# Mutating an antibody Fv against 4-carboxymuconolactone decarboxylase

The target is 4-carboxymuconolactone decarboxylase from Actinomycetes: MGDLERGRAKYDEVYGEGAADRLLAALDGWGSDIGRYGVEFNFGEIYSRPGLDLRQRQIASIAALVTLGGVEPQLTGHIKAGLNVGLSPTEIVETIIHCVQYAGFPRTINAINVAKKVFQERGVT

The starting antibody Fv: VH: DVKLVESGGGLVKLGGSLKLSCAASGFTFNDGYMSWVRQTPEKRLELVATIDGKLGLKYHPDTMKGRFTISRDNAKNTLYLQMSSLKSEDTALYYCARGYGNSFEYLAYWGQGTTLTVSS VL: DVVMTQTPLSLPVSLGDPASISCRSSQSFLSEEILRLIHWYLQKPGQSPKLLIYKLSNRASGVPDKFSGSGSGTDFTLKISRVEAEDQGVYFCSQSRAFQPTFGGGTKLEIK

Folding the sequences together gives this model.
């Protein structure tokens, strides 16, 4: 009964059924510990804390990744996860716009373009 | 009182085009998601399209994509569905609908529907 | 897409008896936030659909308390404690996960 079991369940709740196994398989080999740590800690511990629900956590994660910049693959995944846990496309766009105050225009424009690609895949235009 | 009244349905030949309208009243139109849902002759319900109130973001399922376009005119409190390249399976009763407040997740208010029949 | 499968397709019920309608989803709905994406509609004969239950268990405006919704995982249930003639119609479950709502095929409730 480790945080890995809780982490897998939470990861799949956020990203979709089977997503944790696909992540861990993709990082298998000399990169496998970082995948396991992410599932165990980020999802088994942090995402499993009370006090924020999954919608609120996805808003925070998206905002953090927008502001960090240069992590478009991870931002893509968290925008998809945001839709999956009940954020509307409108809420995602407003989250990104909100970040311009702190992230500046280049990072915010990059994030808008990431959201546009995710939305196009989901039939949102 | 929330009121949604669809119009513009009719008989159209295969490959034809038609534009449906939905006149809305009794609520702040600009703020809410609006949807088109159709009911097939087999009585199945299918989402056709959704549009948000502020950003103009639109959702169409893959089966409608490229053929149907939802739009709105906030000055006229009117929702539209532009349909083209119509197929026999598009024959249905088309409803205009929305949720409570600004919700997109469920549909609390429905119009009476307008019928589209696609003939050969 | 999440497929919603309803059983039974037809439900004849004696006046005054309870009724239960099942809906099964092709994907699991596990947490409270995700369960709130399950809804039910009623379409009475000759009428448009009307929202009956939203967010798993909340009754829509004007819906009597004899209607209740519940479930978890892949299995969801609508219960009617005492069926009356005005309850006749087609009941649809739905889900709205990932901004891609889908509906069940419907269950026709009739007084026998």
């Amino acid at each position: 009964m480790g945080d890995l079991e809780r982490g897998r369940a939470k990861y799949d709740e956020v990203y979709g059924e089977g997503a944790a196994d696909r992540l861990l398989a993709a990082l298998d080999g000399w990169g496998s510990d970082i995948g396991r740590y992410g599932v165990e800690f980020n999802f088994g511990e942090i995402y499993s804390r009370p006090g924020l629900d999954l919608r609120q956590r996805q808003i925070a994660s998206i905002a953090a990744l927008v502001t960090l910049g240069g992590v478009e693959p991870q931002l893509t995944g968290h925008i998809k996860a945001g839709l999956n846990v009940g954020l509307s496309p409108t809420e995602i766009v407003e989250t990104i716009i909100h970040c311009v105050q702190y992230a500046g225009f280049p990072r915010t424009i990059n994030a808008i373009n990431v959201a546009k690609k995710v939305f196009q895949e989901r039939g949102v235009t | 009182d929330v009121k949604l009244v669809e119009s513009g349905g009719g008989l159209v030949k295969l490959g034809g085009s038609l534009k449906l309208s939905c006149a809305a009243s009794g609520f702040t139109f600009n703020d809410g998601y609006m949807s088109w849902v159709r009911q097939t002759p087999e009585k199945r319900l299918e989402l056709v399209a959704t549009i948000d109130g502020k950003l103009g973001l639109k959702y169409h399922p893959d089966t409608m994509k490229g053929r149907f376009t939802i739009s709105r005119d906030n000055a006229k409190n009117t929702l539209y569905l532009q349909m083209s390249s119509l197929k026999s399976e598009d024959t249905a009763l088309y409803y205009c609908a929305r949720g409570y407040g600004n919700s997109f997740e469920y549909l609390a208010y429905w119009g009476q529907g307008t019928t589209l029949t696609v003939s050969s | 897409d999440v497929v919603m499968t309803q059983t039974p397709l037809s439900l004849p019920v004696s006046l005054g008896d309870p009724a239960s309608i099942s809906c099964r989803s092709s994907q699991s709905f596990l947490s409270e936030e995700i369960l709130r994406l399950i809804h039910w509609y009623l379409q009475k004969p000759g009428q448009s659909p009307k929202l009956l239950i939203y967010k798993l268990s909340n009754r829509a405006s004007g819906v009597p308390d004899k209607f209740s919704g519940s479930g978890s995982g892949t299995d969801f249930t609508l219960k009617i404690s005492r069926v009356e003639a005005e309850d006749q119609g087609v009941y649809f479950c739905s889900q709205s996960r990932a901004f891609q709502p889908t509906f069940g095929g419907g269950t026709k409730l009739e007084i026998k």

Numbering runs sequentially along each chain. All structures and binding outcomes here are computed predictions, not measurements.

In the starting design, heavy Y33 and D52 hydrogen-bond to target T90, while heavy L55 and L57 cover a largely nonpolar patch that includes target P89, V93 and F119. Heavy residues 58 to 60 pair backbone to backbone with the target's C-terminal tail. Light S31 hydrogen-bonds to target E13, and light CDR3 reaches target L83, N84 and P89. This design is the current lead until a mutant outranks it.

## Heavy L57F and light R97Q

This mutant ranks about level with the current lead and is not kept. Heavy F57 retains leucine's contacts with target P89, F119 and V124 and adds T90 and V93. Light Q97 still rests against target N84 but loses arginine's hydrogen bonds to the E13 and N84 backbones. Gains and losses may cancel.

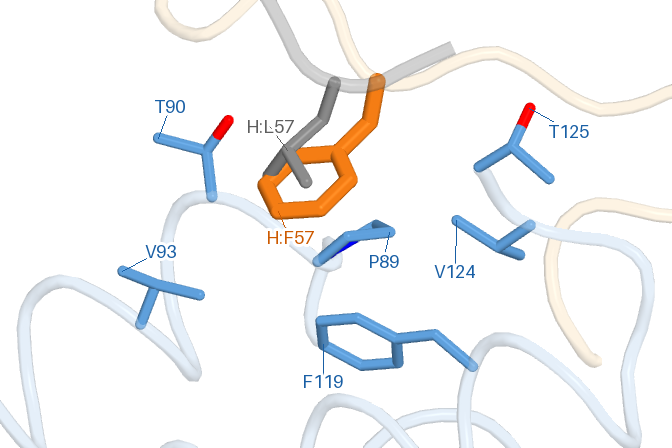
Heavy L57F near target P89, V93 and F119, with the old side chain gray, the new one orange and target residues blue. Only one of the repeated predictions is pictured each time, with dashes for its possible hydrogen bonds; the text goes by what most predictions agree on, which may be fewer bonds.

## Light S31N and light I34E

These mutations are expected to hurt. In the lead, light S31 hydrogen-bonds to target E13, and light I34 lies against E13 and V85. The mutant cannot be placed reliably, but an acid replacing isoleucine could repel target E13 and sacrifice nonpolar packing.

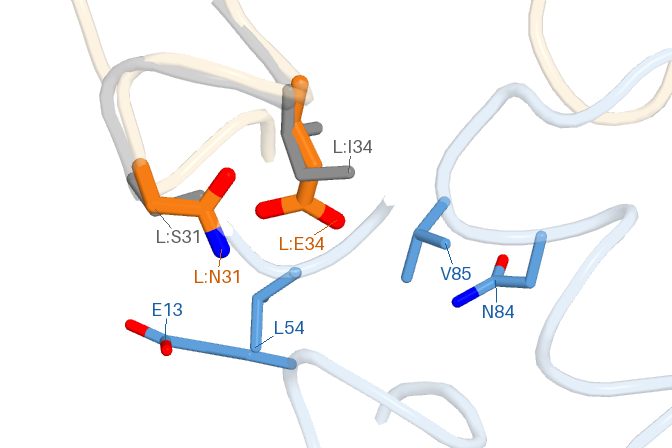
Light S31N and I34E near target E13, N84 and V85.

## Heavy Y59L and light E33Y

The ranking is essentially unchanged, so the lead stays. Leucine at heavy 59 keeps tyrosine's contacts with target G123 and V124, though not R122. Light Y33 removes a negative charge beside target D53 but gives up a hydrogen bond to the L54 backbone, possibly an even trade.

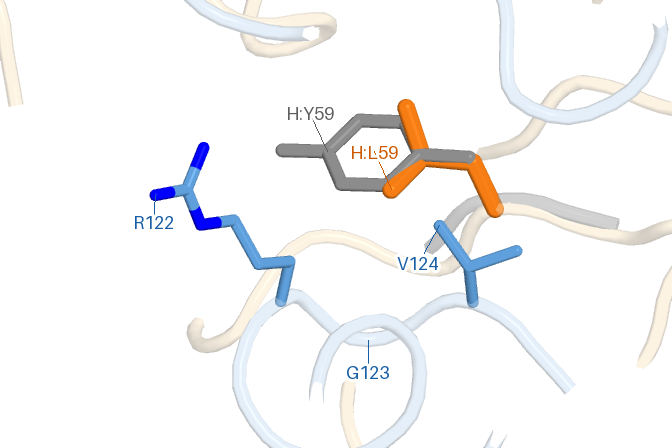
Heavy Y59L beside target R122, G123 and V124.

## Heavy Y59P and heavy F104L

This pair ranks far lower. In the lead, heavy Y59 lies along the target's tail and heavy F104 touches target S88; the mutant's contacts are uncertain. Proline restricts the backbone and may distort the stretch that pairs with the tail.

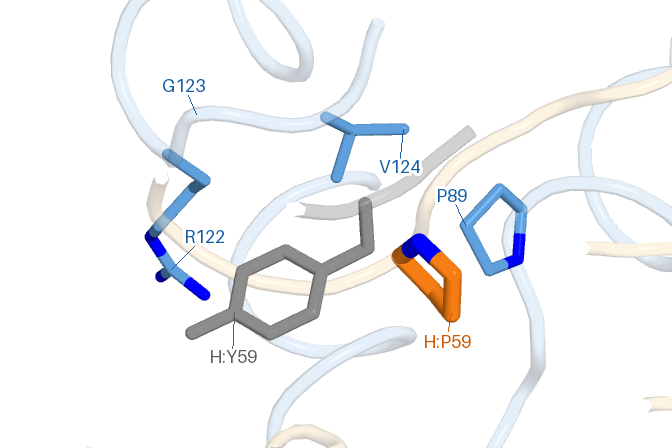
Heavy Y59P near target P89, R122, G123 and V124.

## Heavy D52Q and light A98I

Together these are expected to hurt badly. Heavy D52 normally hydrogen-bonds to target T90, and the light A98 backbone bonds to that of target L83. No dependable pose emerges, but larger side chains might crowd either close approach.

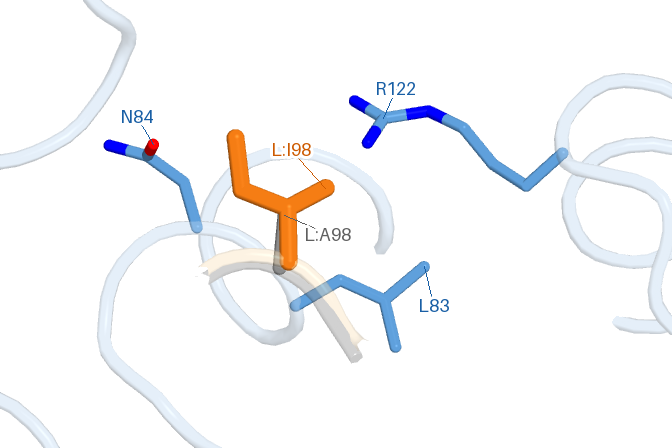
Light A98I near target L83, N84 and R122.

## Heavy Y33H and heavy Y59N

The mutant falls far below the current lead, and its position on the target is unresolved. Histidine may be too short to reproduce the hydrogen bonds from heavy Y33 to target S88 and T90. Asparagine at heavy 59 offers target V124 less nonpolar surface than tyrosine or leucine does.

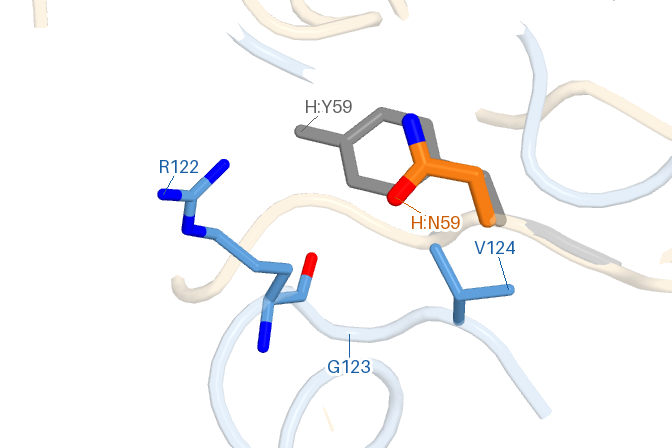
Heavy Y59N beside target R122, G123 and V124.

## Heavy Y59D and light S31E

Adding these two acids is expected to hurt greatly. Without a trustworthy pose, the old contacts are the only guide. Aspartate would put a charge where heavy Y59 meets target V124, and glutamate at light 31 would face the like-charged target E13.

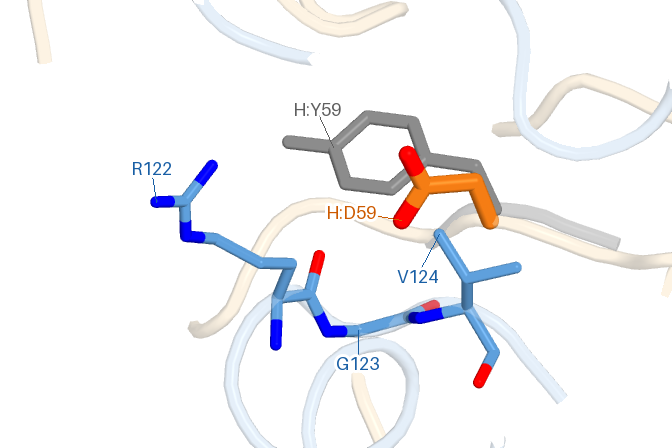
Heavy Y59D, laid onto the lead's pose, near target R122, G123 and V124.

## Heavy L55S and light S31A

This combination ranks much lower. Serine probably cannot cover target T90 and V93 as heavy L55 does, and alanine lacks the hydroxyl that light S31 offers target E13. The modelled complex is too uncertain to confirm either loss.

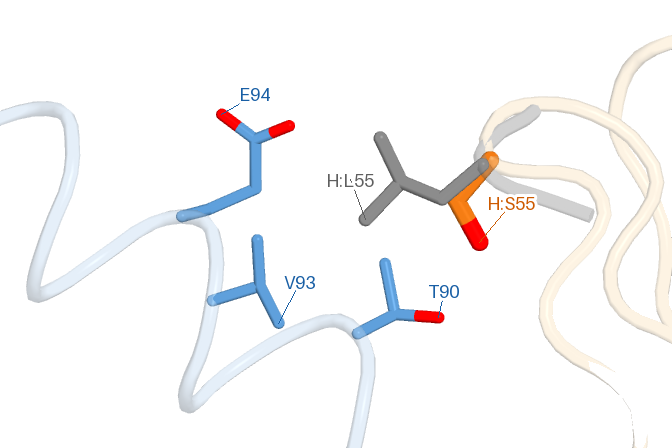
Heavy L55S, overlaid on the lead's pose, near target T90, V93 and E94.

## Heavy L55N and light R97H

A steep drop in rank follows these mutations, with no reliable placement. Asparagine brings a polar group to the spot where heavy L55 meets target V93. Histidine may lack the reach that lets light R97 bond to the backbones of target E13 and N84.

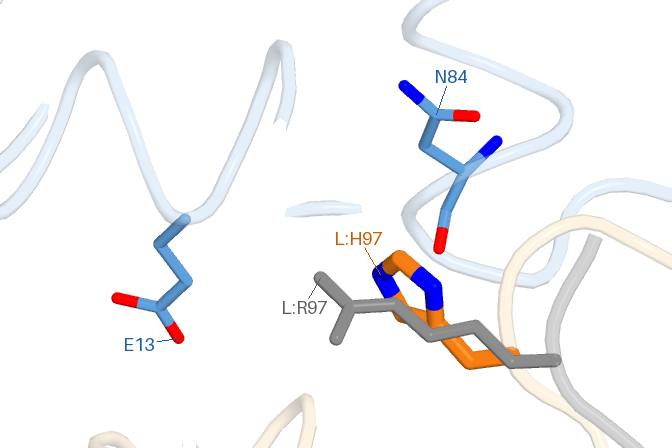
Light R97H near target E13 and N84.

## Heavy K58T and heavy Y59N

These neighbouring mutations rank far below the lead, and their contacts cannot be assigned. Heavy K58 bonds to target T125 through its backbone, which threonine could in principle preserve. Lost packing between heavy 59 and the target's tail is a plausible cause, though neither mutation is tested alone.

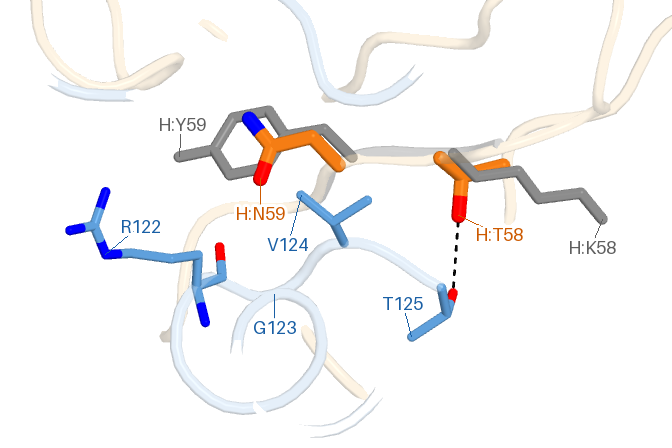
Heavy K58T and Y59N along target R122 to T125.

## Heavy F104W and light P101W

This mutant ranks higher and becomes the current lead. In heavy CDR3, F104 touches only target S88, whereas the broader tryptophan also covers G86, a glycine whose backbone is open to a flat ring. Light 101 makes no lasting target contact before or after, so any contribution from it is probably indirect.

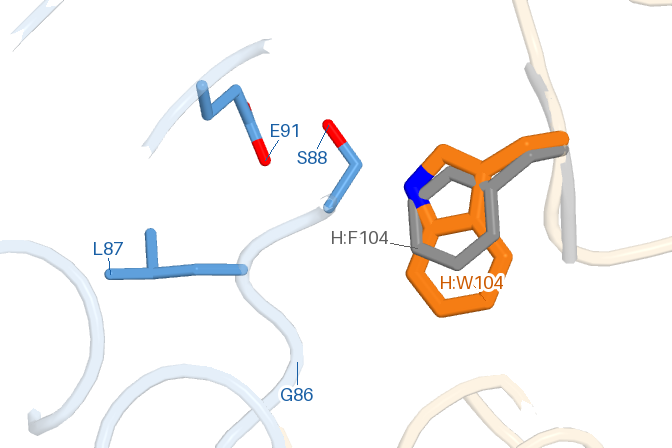
Heavy F104W near target G86, L87, S88 and E91.

## Heavy Y33D and heavy Y59P

Against the new lead, this pair is expected to hurt severely. No convincing pose results. Aspartate may fall short of target T90, which heavy Y33 reaches, and proline may again disturb pairing with the target's tail.

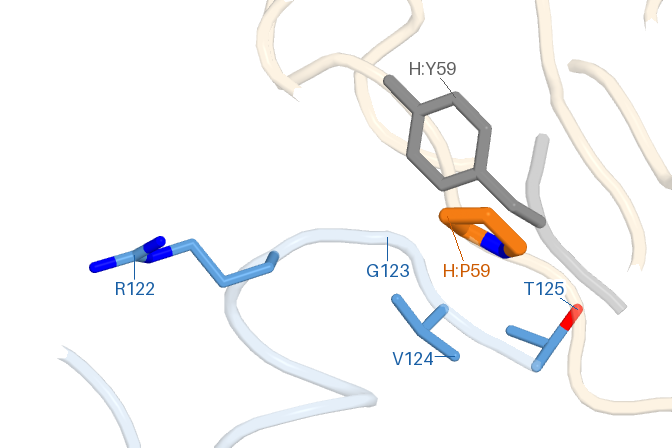
Heavy Y59P along target R122 to T125.

## Heavy K58Q and heavy W104Q

The two glutamines are expected to help, and both are carried forward. Heavy Q58 keeps the backbone bond to target T125, while heavy Q104 gives up tryptophan's packing against target G86 and S88.

Elsewhere, heavy Y33 gains packing with target T90, heavy L57 reaches target V93, and light S28 bonds to target E17. However, light S31 loses its hydrogen bonds to target E13, and light R97 its bond to target N84. These mixed changes do not clearly explain the gain.

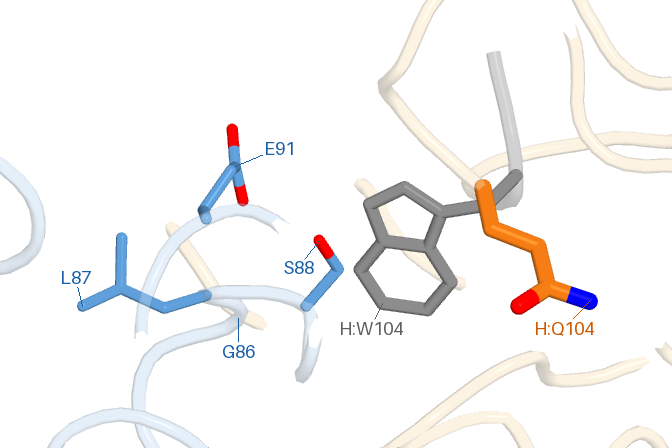
Heavy W104Q near target G86, L87, S88 and E91.

## Heavy D52S and light F99Y

With these mutations the design ranks far lower and has no well-defined pose. Serine may not reproduce the bond from heavy D52 to target T90. Tyrosine adds a hydroxyl where light F99 meets nonpolar target P89 and V124, and burying it could be costly.

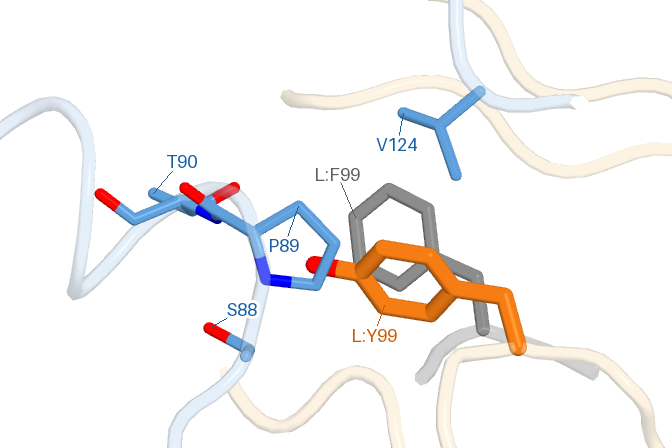
Light F99Y, laid onto the lead's pose, near target S88, P89 and V124.

## Heavy Q104W and light A98G

This mutant outranks the current lead and replaces it. Heavy W104 regains target G86 and S88. Light A98 only grazes the target in the outgoing lead, whereas glycine restores the backbone bond to target L83, perhaps by allowing a closer approach.

Light S31 also recovers its bonds to target E13, and heavy K65 bonds to the target Q120 backbone, although the light S28 bond to target E17 disappears. The credit cannot be divided between the two mutations.

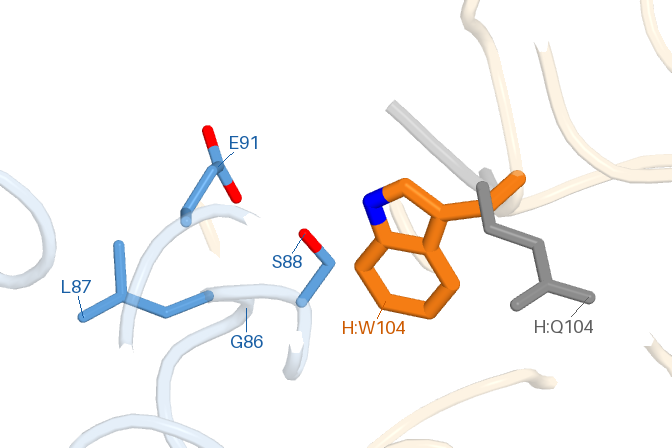
Heavy Q104W near target G86, L87, S88 and E91.

## Heavy W104L and light S31R

These changes are expected to hurt considerably. Heavy L104 keeps target S88 but loses G86. Light R31 forfeits serine's hydrogen bonds to target E13 and finds no stable partner, despite its complementary charge, which suggests that fit matters more than charge here. Nearby, light E33 loses its packing against target L54 and R55.

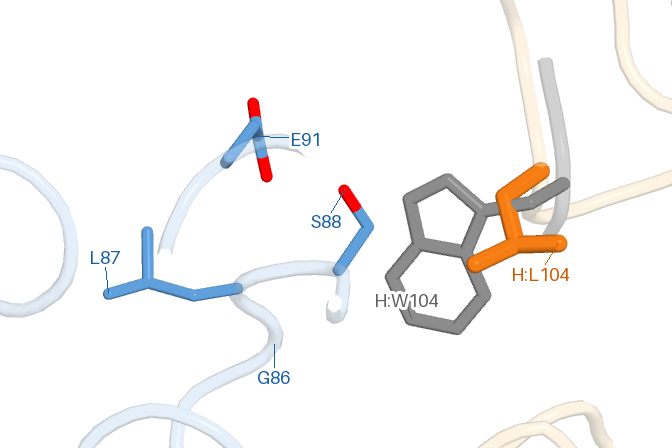
Heavy W104L near target G86, L87, S88 and E91.

## The resulting design and the target's preferences

The best design carries heavy K58Q and F104W with light A98G and P101W. It ranks far above the start, and its interface is predicted with confidence.

Its sequence: VH: DVKLVESGGGLVKLGGSLKLSCAASGFTFNDGYMSWVRQTPEKRLELVATIDGKLGLQYHPDTMKGRFTISRDNAKNTLYLQMSSLKSEDTALYYCARGYGNSWEYLAYWGQGTTLTVSS VL: DVVMTQTPLSLPVSLGDPASISCRSSQSFLSEEILRLIHWYLQKPGQSPKLLIYKLSNRASGVPDKFSGSGSGTDFTLKISRVEAEDQGVYFCSQSRGFQWTFGGGTKLEIK

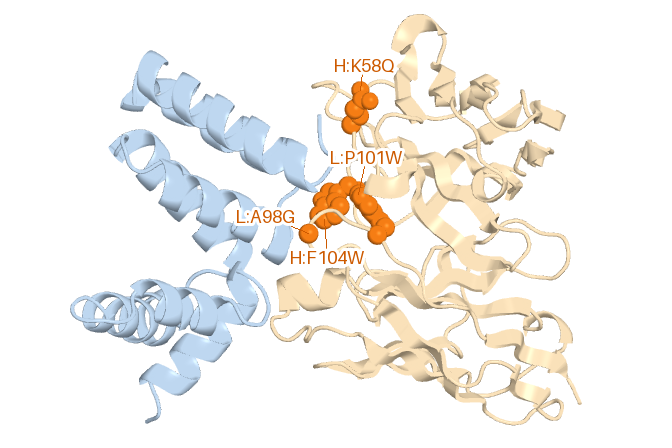
The final complex, with the target pale blue, the binder pale orange and side chains that differ from the start as orange spheres.

The predictions favor keeping heavy Y33 and D52 as hydrogen-bond partners for target T90, with nonpolar side chains at heavy 55, heavy 57 and light 99 around target P89 and V93. Along the target's tail, they favor an undisturbed backbone at heavy 58 to 60, with glutamine accepted at 58 and tyrosine or leucine at 59.

Small residues are preferred at light 31 and 98: serine facing target E13 and glycine beside target L83. Tryptophan at heavy 104 suits target G86 and S88, although glutamine there also appears in an improved mutant.

The changes to avoid are proline, asparagine or aspartate at heavy 59, polar residues at heavy 55, acids facing target E13, and bulk at light 31 or 98. Because every mutant carries two mutations, each of these single-position preferences remains an inference.